# Editing a nanobody against a putative quinol monooxygenase

The target, a putative quinol monooxygenase from Sphingorhabdus sp.: MVMIALMIIVMGHIRVRPEDTELFRRRLSDHAATVRGFDGCLHYAIAADMEDAGLWWISERWRDRETQGAHMAGDHMARFNMMMKHVKITEARIESFETDQPGQWLIRT

The starting binder, a 123-residue nanobody (VHH): QVQLVESGGGLVQAGGSLRLSCAASESISSLYSMGWFRQAPGPEREFVATIEMSNGRAYYRNSVKGRFTISRDNAKNTVYLQMNNMKPEDTAVYYCAAFRALYGTPFFQYNYWGQGTQVTVSS

Numbering runs sequentially along each chain, without an antibody scheme. Nothing here was measured at the bench: the structures and all effects on binding were computed.

At the start, the binder's framework lay against helical target residues including R65, E66, G69 and A73, while Y59 in CDR2 touched target R65 and E98. CDR3 reached target M72, M77, A78, F80 and N81 on the helices, along with K85 and the nonpolar I14, I89, A92 and I94.

Each candidate carried edits to the binder and was compared with its parent, the best design up to that point.

## Candidate 1: T105S/Q109Y

Both edits lay in CDR3. T105 and Q109 each hydrogen-bonded to target N81, and Q109 also rested against target M77 and A78.

The candidate ranked higher and became the parent. S105 kept its hydrogen bond, while Y109 gave up its own and lay across target M72, M77, A78 and N81. A broad ring may have covered this methionine-rich surface better than glutamine, though neither edit was tested alone.

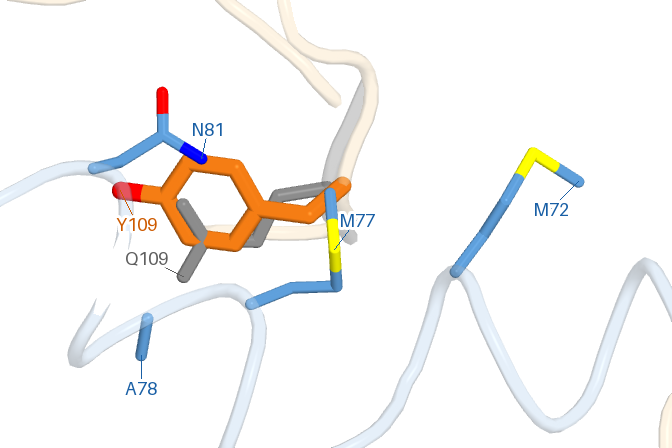
Q109Y beside target M72, M77, A78 and N81, with the old side chain gray, the new one orange and target residues blue. Only one of the repeated predictions is pictured each time, with dashes for its possible hydrogen bonds; some don't hold up in repeat predictions, and the text doesn't count them.

## Candidate 2: Y103D/F107K/Y109L

Y103 touched target K85. F107 sat among target I14, F24 and F80, with its backbone hydrogen-bonded to N81, and Y109 covered the helical patch around target M77.

Predicted binding was far weaker, and the binder could not be placed reliably. Three rings had gone at once, and a charged lysine among nonpolar side chains was a plausible liability.

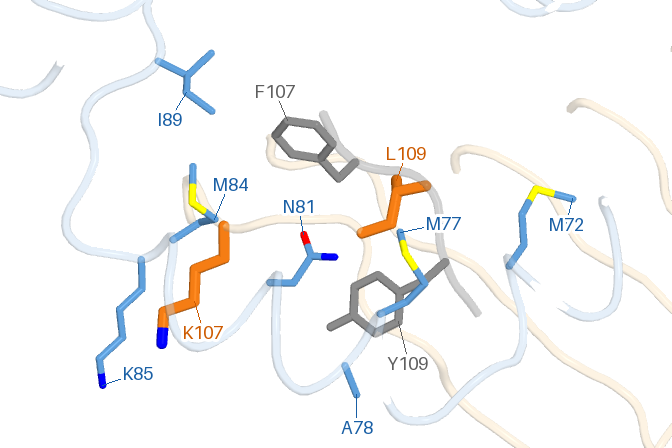
F107K and Y109L laid onto the parent's pose, near target M72, M77, N81 and I89.

## Candidate 3: Y59S/Y103F/Y110F

Y59 lay against target R65 and E98, and Y103 against K85. Y110 contacted target M72, sharing a backbone-to-backbone hydrogen bond with it.

This combination ranked lower. The binder shifted: S59 reached only R65, F103 met target I89, and F110 left M72 to graze target N81 and M82. S105 lost its hydrogen bond, and P106 left target I14 and I89. Serine's short reach may have weakened the CDR2 contact, but the movement obscured individual effects.

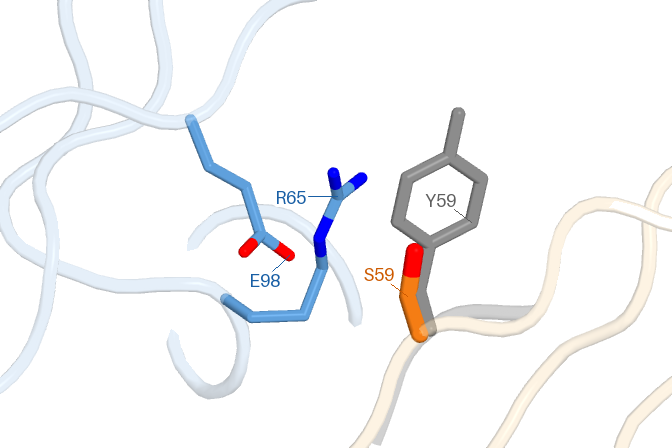
Y59S beside target R65 and E98.

## Candidate 4: Y59V/P106I

Y59 again started against target R65 and E98, while P106 nestled among target I14, I89, A92 and I94.

The pair ranked far lower, with no dependable pose. Isoleucine is nonpolar but lacks proline's backbone constraint, so CDR3 may have lost its shape. The missing ring at 59 could equally have mattered.

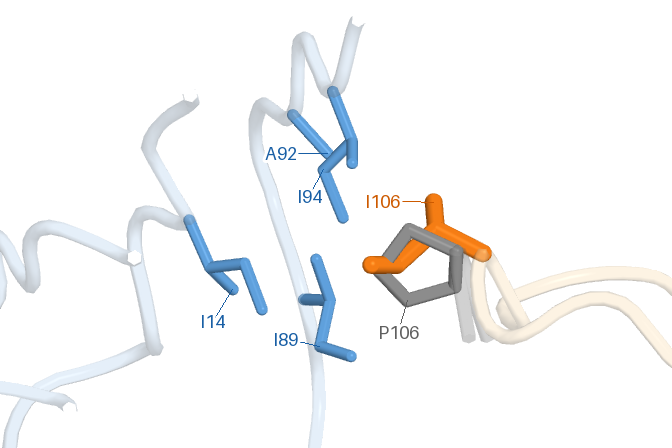
P106I among target I14, I89, A92 and I94.

## Candidate 5: Y103F/Y109T/N111A

Y103 touched target K85, Y109 spanned target M72, M77, A78 and N81, and N111 had no lasting contact.

Predicted binding tightened, making this the new parent. The pose shifted. F103 lay along target I89, T90, E91 and A92, and A111 met target A73. T109 hydrogen-bonded to the backbone of target M72 and, through its own backbone, to N81. Binder F99 gained target A73, while S105 lost its hydrogen bond and P106 left I14 and I89.

In this arrangement F107 occupied a pocket formed by target I14, L28, Y44, I58, F80 and I94, with F108 alongside. Smaller residues at 109 and 111 may have let the loop settle more deeply, although no single edit could be credited.

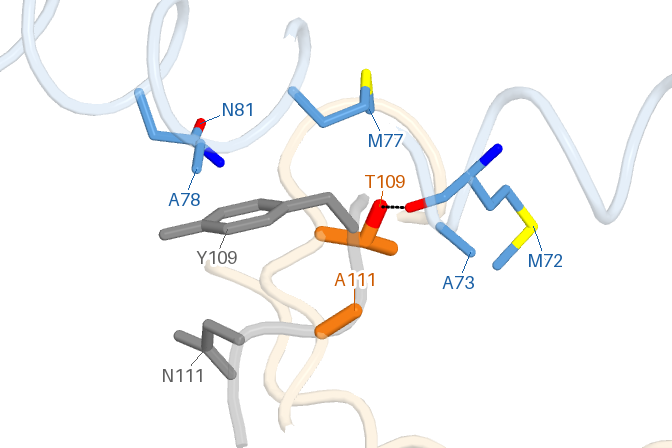
Y109T and N111A beside target M72, A73, M77, A78 and N81.

## Candidate 6: Y59Q/F103M/F107T

These edits replaced three rings: Y59 against target R65 and E98, F103 along target I89 to A92, and F107 in the pocket.

The candidate fell far below its parent and had no convincing placement. Threonine, small and partly polar, would probably have left much of the pocket empty, on top of any losses at the other positions.

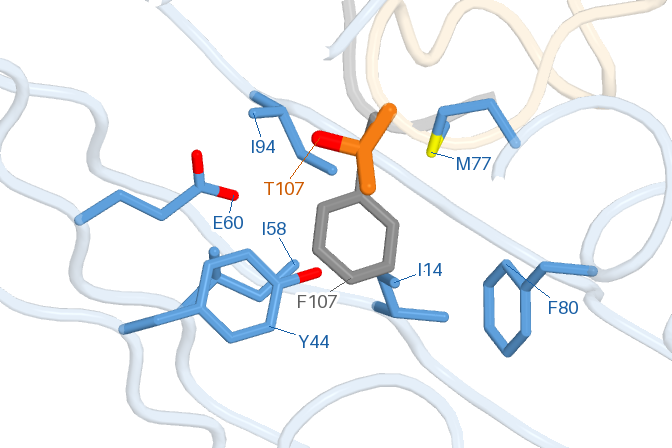
F107T near target I14, Y44, I58, F80 and I94.

## Candidate 7: Y59Q/F103L/F107D

The same positions changed again, starting from Y59 on target R65 and E98, F103 beside the target's T90 strand and F107 in the pocket.

Here too, binding was predicted to be much weaker, and the pose was uncertain. Burying aspartate would mean stripping water from a charge, a likely penalty in such nonpolar surroundings.

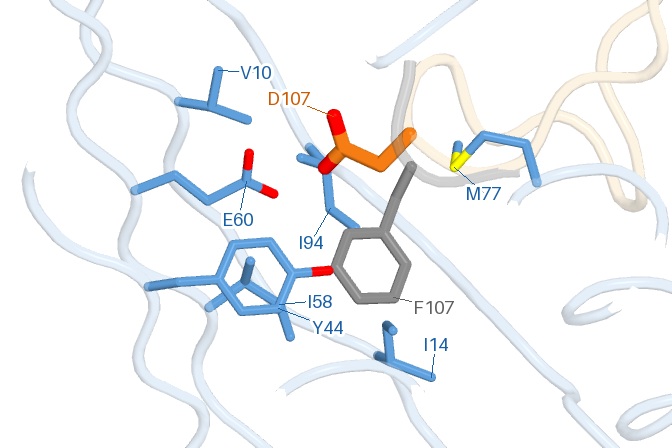
F107D laid onto the parent's pose, near target I14, Y44, I58, E60 and I94.

## Candidate 8: F107W/F108N/Y110Q

F107 filled the pocket, F108 contacted target I14, F80, I89 and A92, and Y110 rested on target A78.

The ranking dropped sharply, and no trustworthy complex emerged. Tryptophan kept an aromatic group at 107 but may have been too bulky. The two amides also put polar groups where rings had covered nonpolar surface.

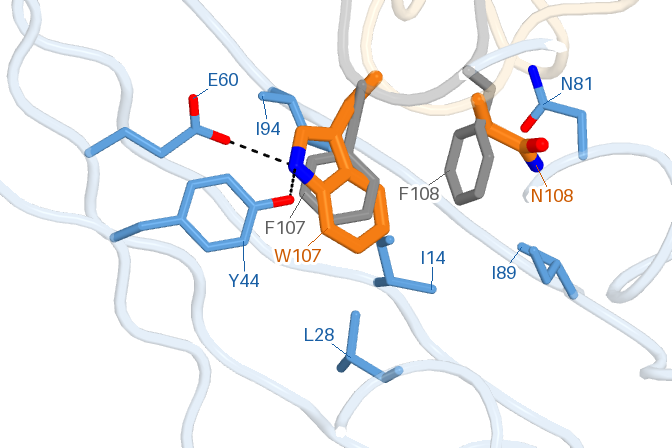
F107W and F108N near target I14, L28, Y44, I89 and I94.

## Candidate 9: Y59L/Y110N/A111R

Y59 touched target R65 and E98, Y110 touched A78, and A111 sat against target A73.

This candidate was predicted to bind far more weakly, with its position unresolved. The close alanine-to-alanine contact may have left no room for arginine, and two rings had been removed as well. Keeping F107 and F108 was not enough to hold the pose.

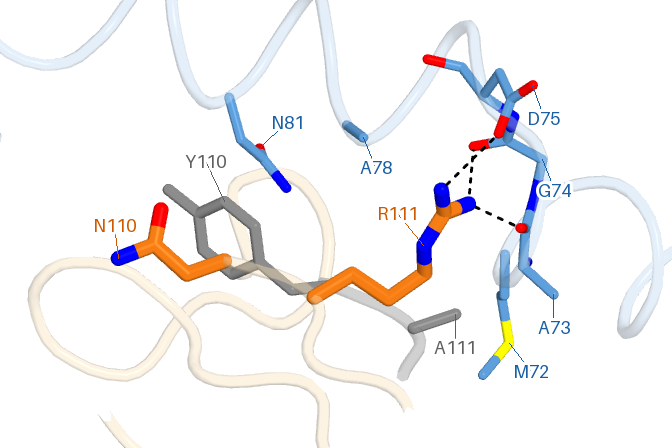
A111R and Y110N near target M72, A73, D75, A78 and N81.

## Candidate 10: F103L/F107L

F103 lay along target I89 to A92, and F107 reached into the pocket lined by target L28 and I58.

The double leucine variant ranked far lower and found no reliable pose. Both positions had stayed hydrophobic, which suggested that at least one needed the size or flat shape of a ring.

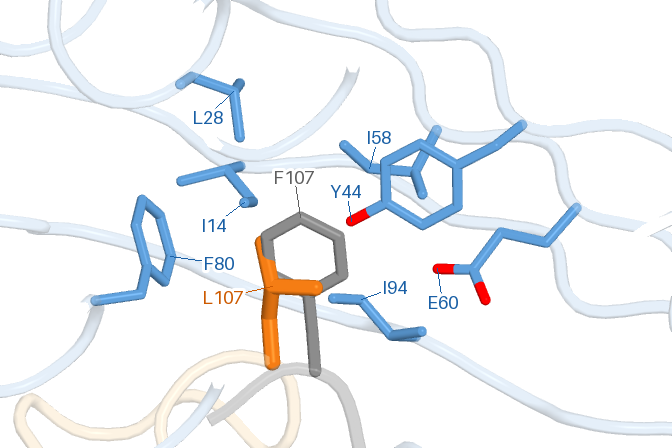
F107L among target I14, L28, Y44, I58, F80 and I94.

## Candidate 11: Y59L/F107V/F108H

Y59 contacted target R65 and E98, while F107 and F108 shared target I14 and F80 from adjoining positions.

Much weaker binding was predicted, without a settled placement. Valine probably underfilled the pocket, and histidine offered a more polar ring to a nonpolar patch. Y59L may have added to the loss.

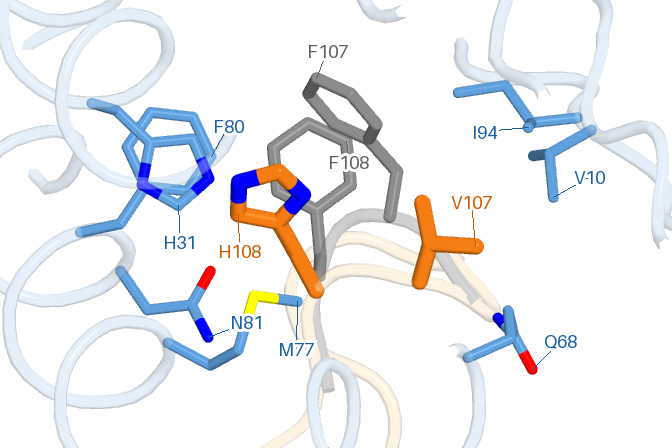
F107V and F108H laid onto the parent's pose, near target V10, M77, F80, N81 and I94.

## Candidate 12: F108V/A111S

F108 leaned on target I14, F80, I89 and A92, and A111 on target A73.

The result ranked far below the parent, and the pose could not be trusted. Since serine is only a little larger than alanine, losing the ring at 108 seemed the likelier cause, though the effects were not separated.

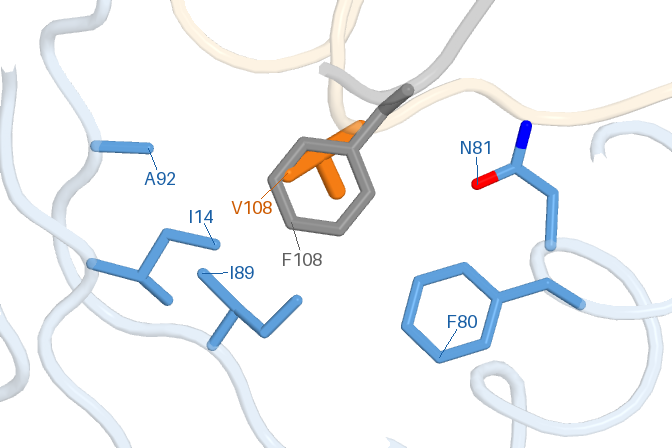
F108V beside target I14, F80, N81, I89 and A92.

## Candidate 13: F103Y/Y110F

One edit added a hydroxyl to F103, which lay along target I89 to A92. The other removed one from Y110, which touched target A78.

The ranking was essentially unchanged, so the parent stayed. Y103 retained only I89, and F110 kept A78. Binder L102 gained target N81, while P106 lost M72. Either ring seemed acceptable at both positions, unless opposing effects had cancelled.

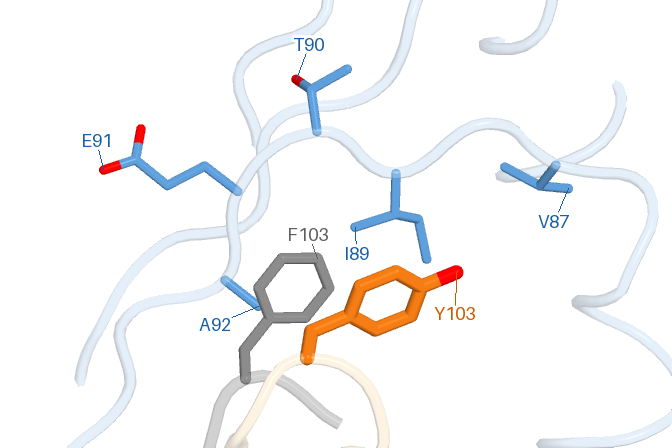
F103Y beside target V87, I89, T90, E91 and A92.

## Candidate 14: S33A/S105T/Y110F

S33, in CDR1, had no persistent target contact. S105 only brushed target I94, and Y110 rested on target A78.

This set ranked higher and was carried forward. T105, the starting residue restored, now packed against I94 as P106 lost that contact. F110 stayed on A78, and A33 remained clear of the target. Threonine's extra methyl plausibly suited isoleucine in this pose, but the contacts did not show whether the other edits helped.

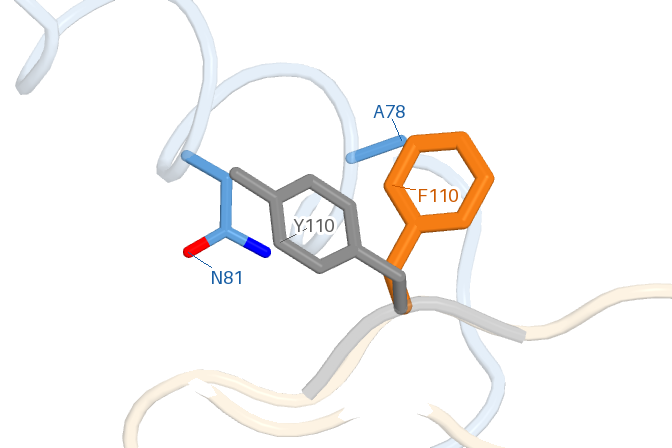
Y110F beside target A78 and N81.

## Candidate 15: F103I/F108L/A111S

F103 covered target I89 to A92, F108 touched target I14, F80 and I89, and A111 met A73.

Predicted binding weakened greatly, and no credible pose remained. Branched aliphatic side chains may have been poor substitutes for flat rings here. A111S, also present in candidate 12, could not be ruled out as a cause.

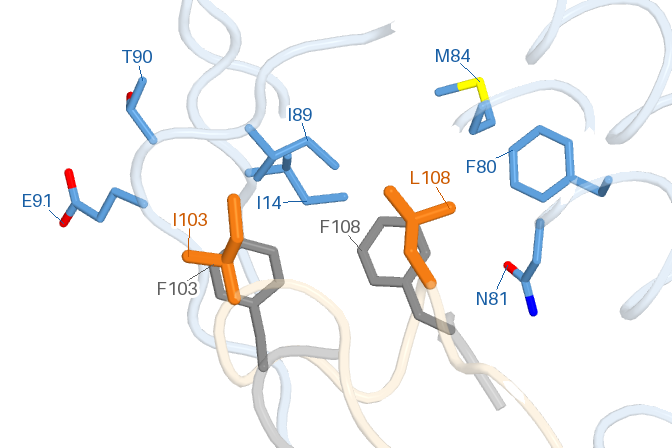
F108L and F103I near target I14, F80, I89, T90 and E91.

## Candidate 16: Y59F/F99W

Y59 lay against target R65 and E98, and F99, in CDR3, against target M72 and A73.

The candidate ranked far lower, although it kept a defined pose. F59 held both contacts, while W99 touched M72 and hydrogen-bonded to its backbone but lost A73. Binder F47, K65 and F103 lost target G69, M3 and T90, respectively, whereas P106 gained I94 and F107 gained I46. The larger indole may have nudged the interface, or the tyrosine hydroxyl may have mattered. These modest changes did not explain so large a drop.

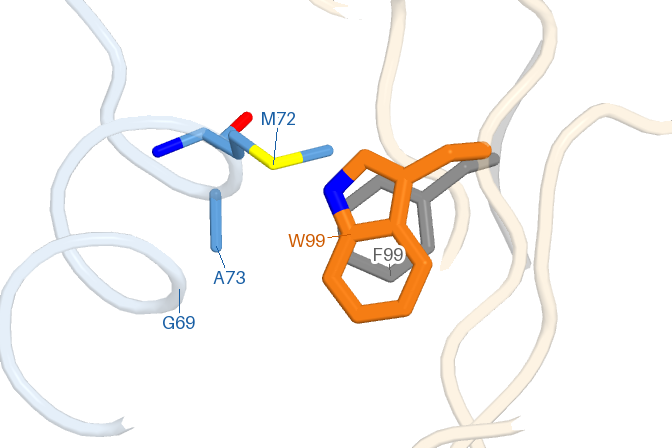
F99W beside target G69, M72 and A73.

## Candidate 17: F107R/T109L/F110E

F107 sat among target I14, L28, I58, F80 and I94. T109 hydrogen-bonded to target M72 and N81, and F110 touched A78.

Binding was predicted to be far weaker, with no secure placement. Charges had replaced two rings facing nonpolar surface, and leucine lacked threonine's hydroxyl, so all three edits were plausible causes.

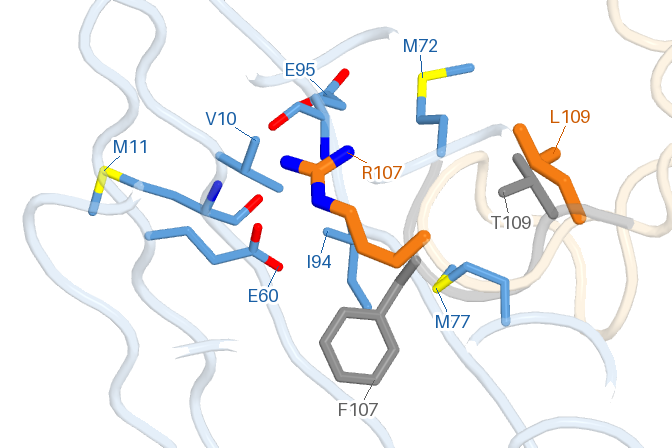
F107R and T109L laid onto the parent's pose, near target V10, E60, M72, M77 and I94.

## The final design

The best design overall was candidate 14: QVQLVESGGGLVQAGGSLRLSCAASESISSLYAMGWFRQAPGPEREFVATIEMSNGRAYYRNSVKGRFTISRDNAKNTVYLQMNNMKPEDTAVYYCAAFRALFGTPFFTFAYWGQGTQVTVSS

It differed from the start by S33A/Y103F/Q109T/Y110F/N111A, ranked far higher and had a confidently predicted interface.

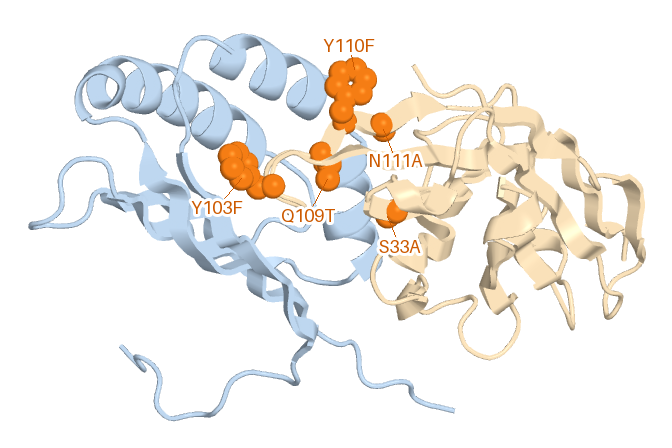
The final complex, with the target pale blue, the binder pale orange and side chains that differ from the start as orange spheres.

## What this target wants from a binder

The predictions favored a hydrophobic, ring-rich CDR3. Binder F107 filled the target pocket of I14, L28, I58, F80 and I94, with F108 beside it on I14, F80 and I89. Every candidate that replaced either ranked far lower, though always with other edits present. Positions 103, by target I89, and 110, on target A78, appeared to accept phenylalanine or tyrosine.

Small residues were favored around the rings: T105 against target I94, P106 on M72, T109 hydrogen-bonding to M72 and N81, and A111 against A73. Binder F99, F37, F47 and W113 covered the target helix from R65 to A73. Y59 spanned target R65 and E98, and no candidate that replaced it matched its parent.

The predictions argued against charged or polar groups at 107 and 108, against trading the CDR3 rings for aliphatic side chains, and, more tentatively, against extra bulk at 99, 107 or 111.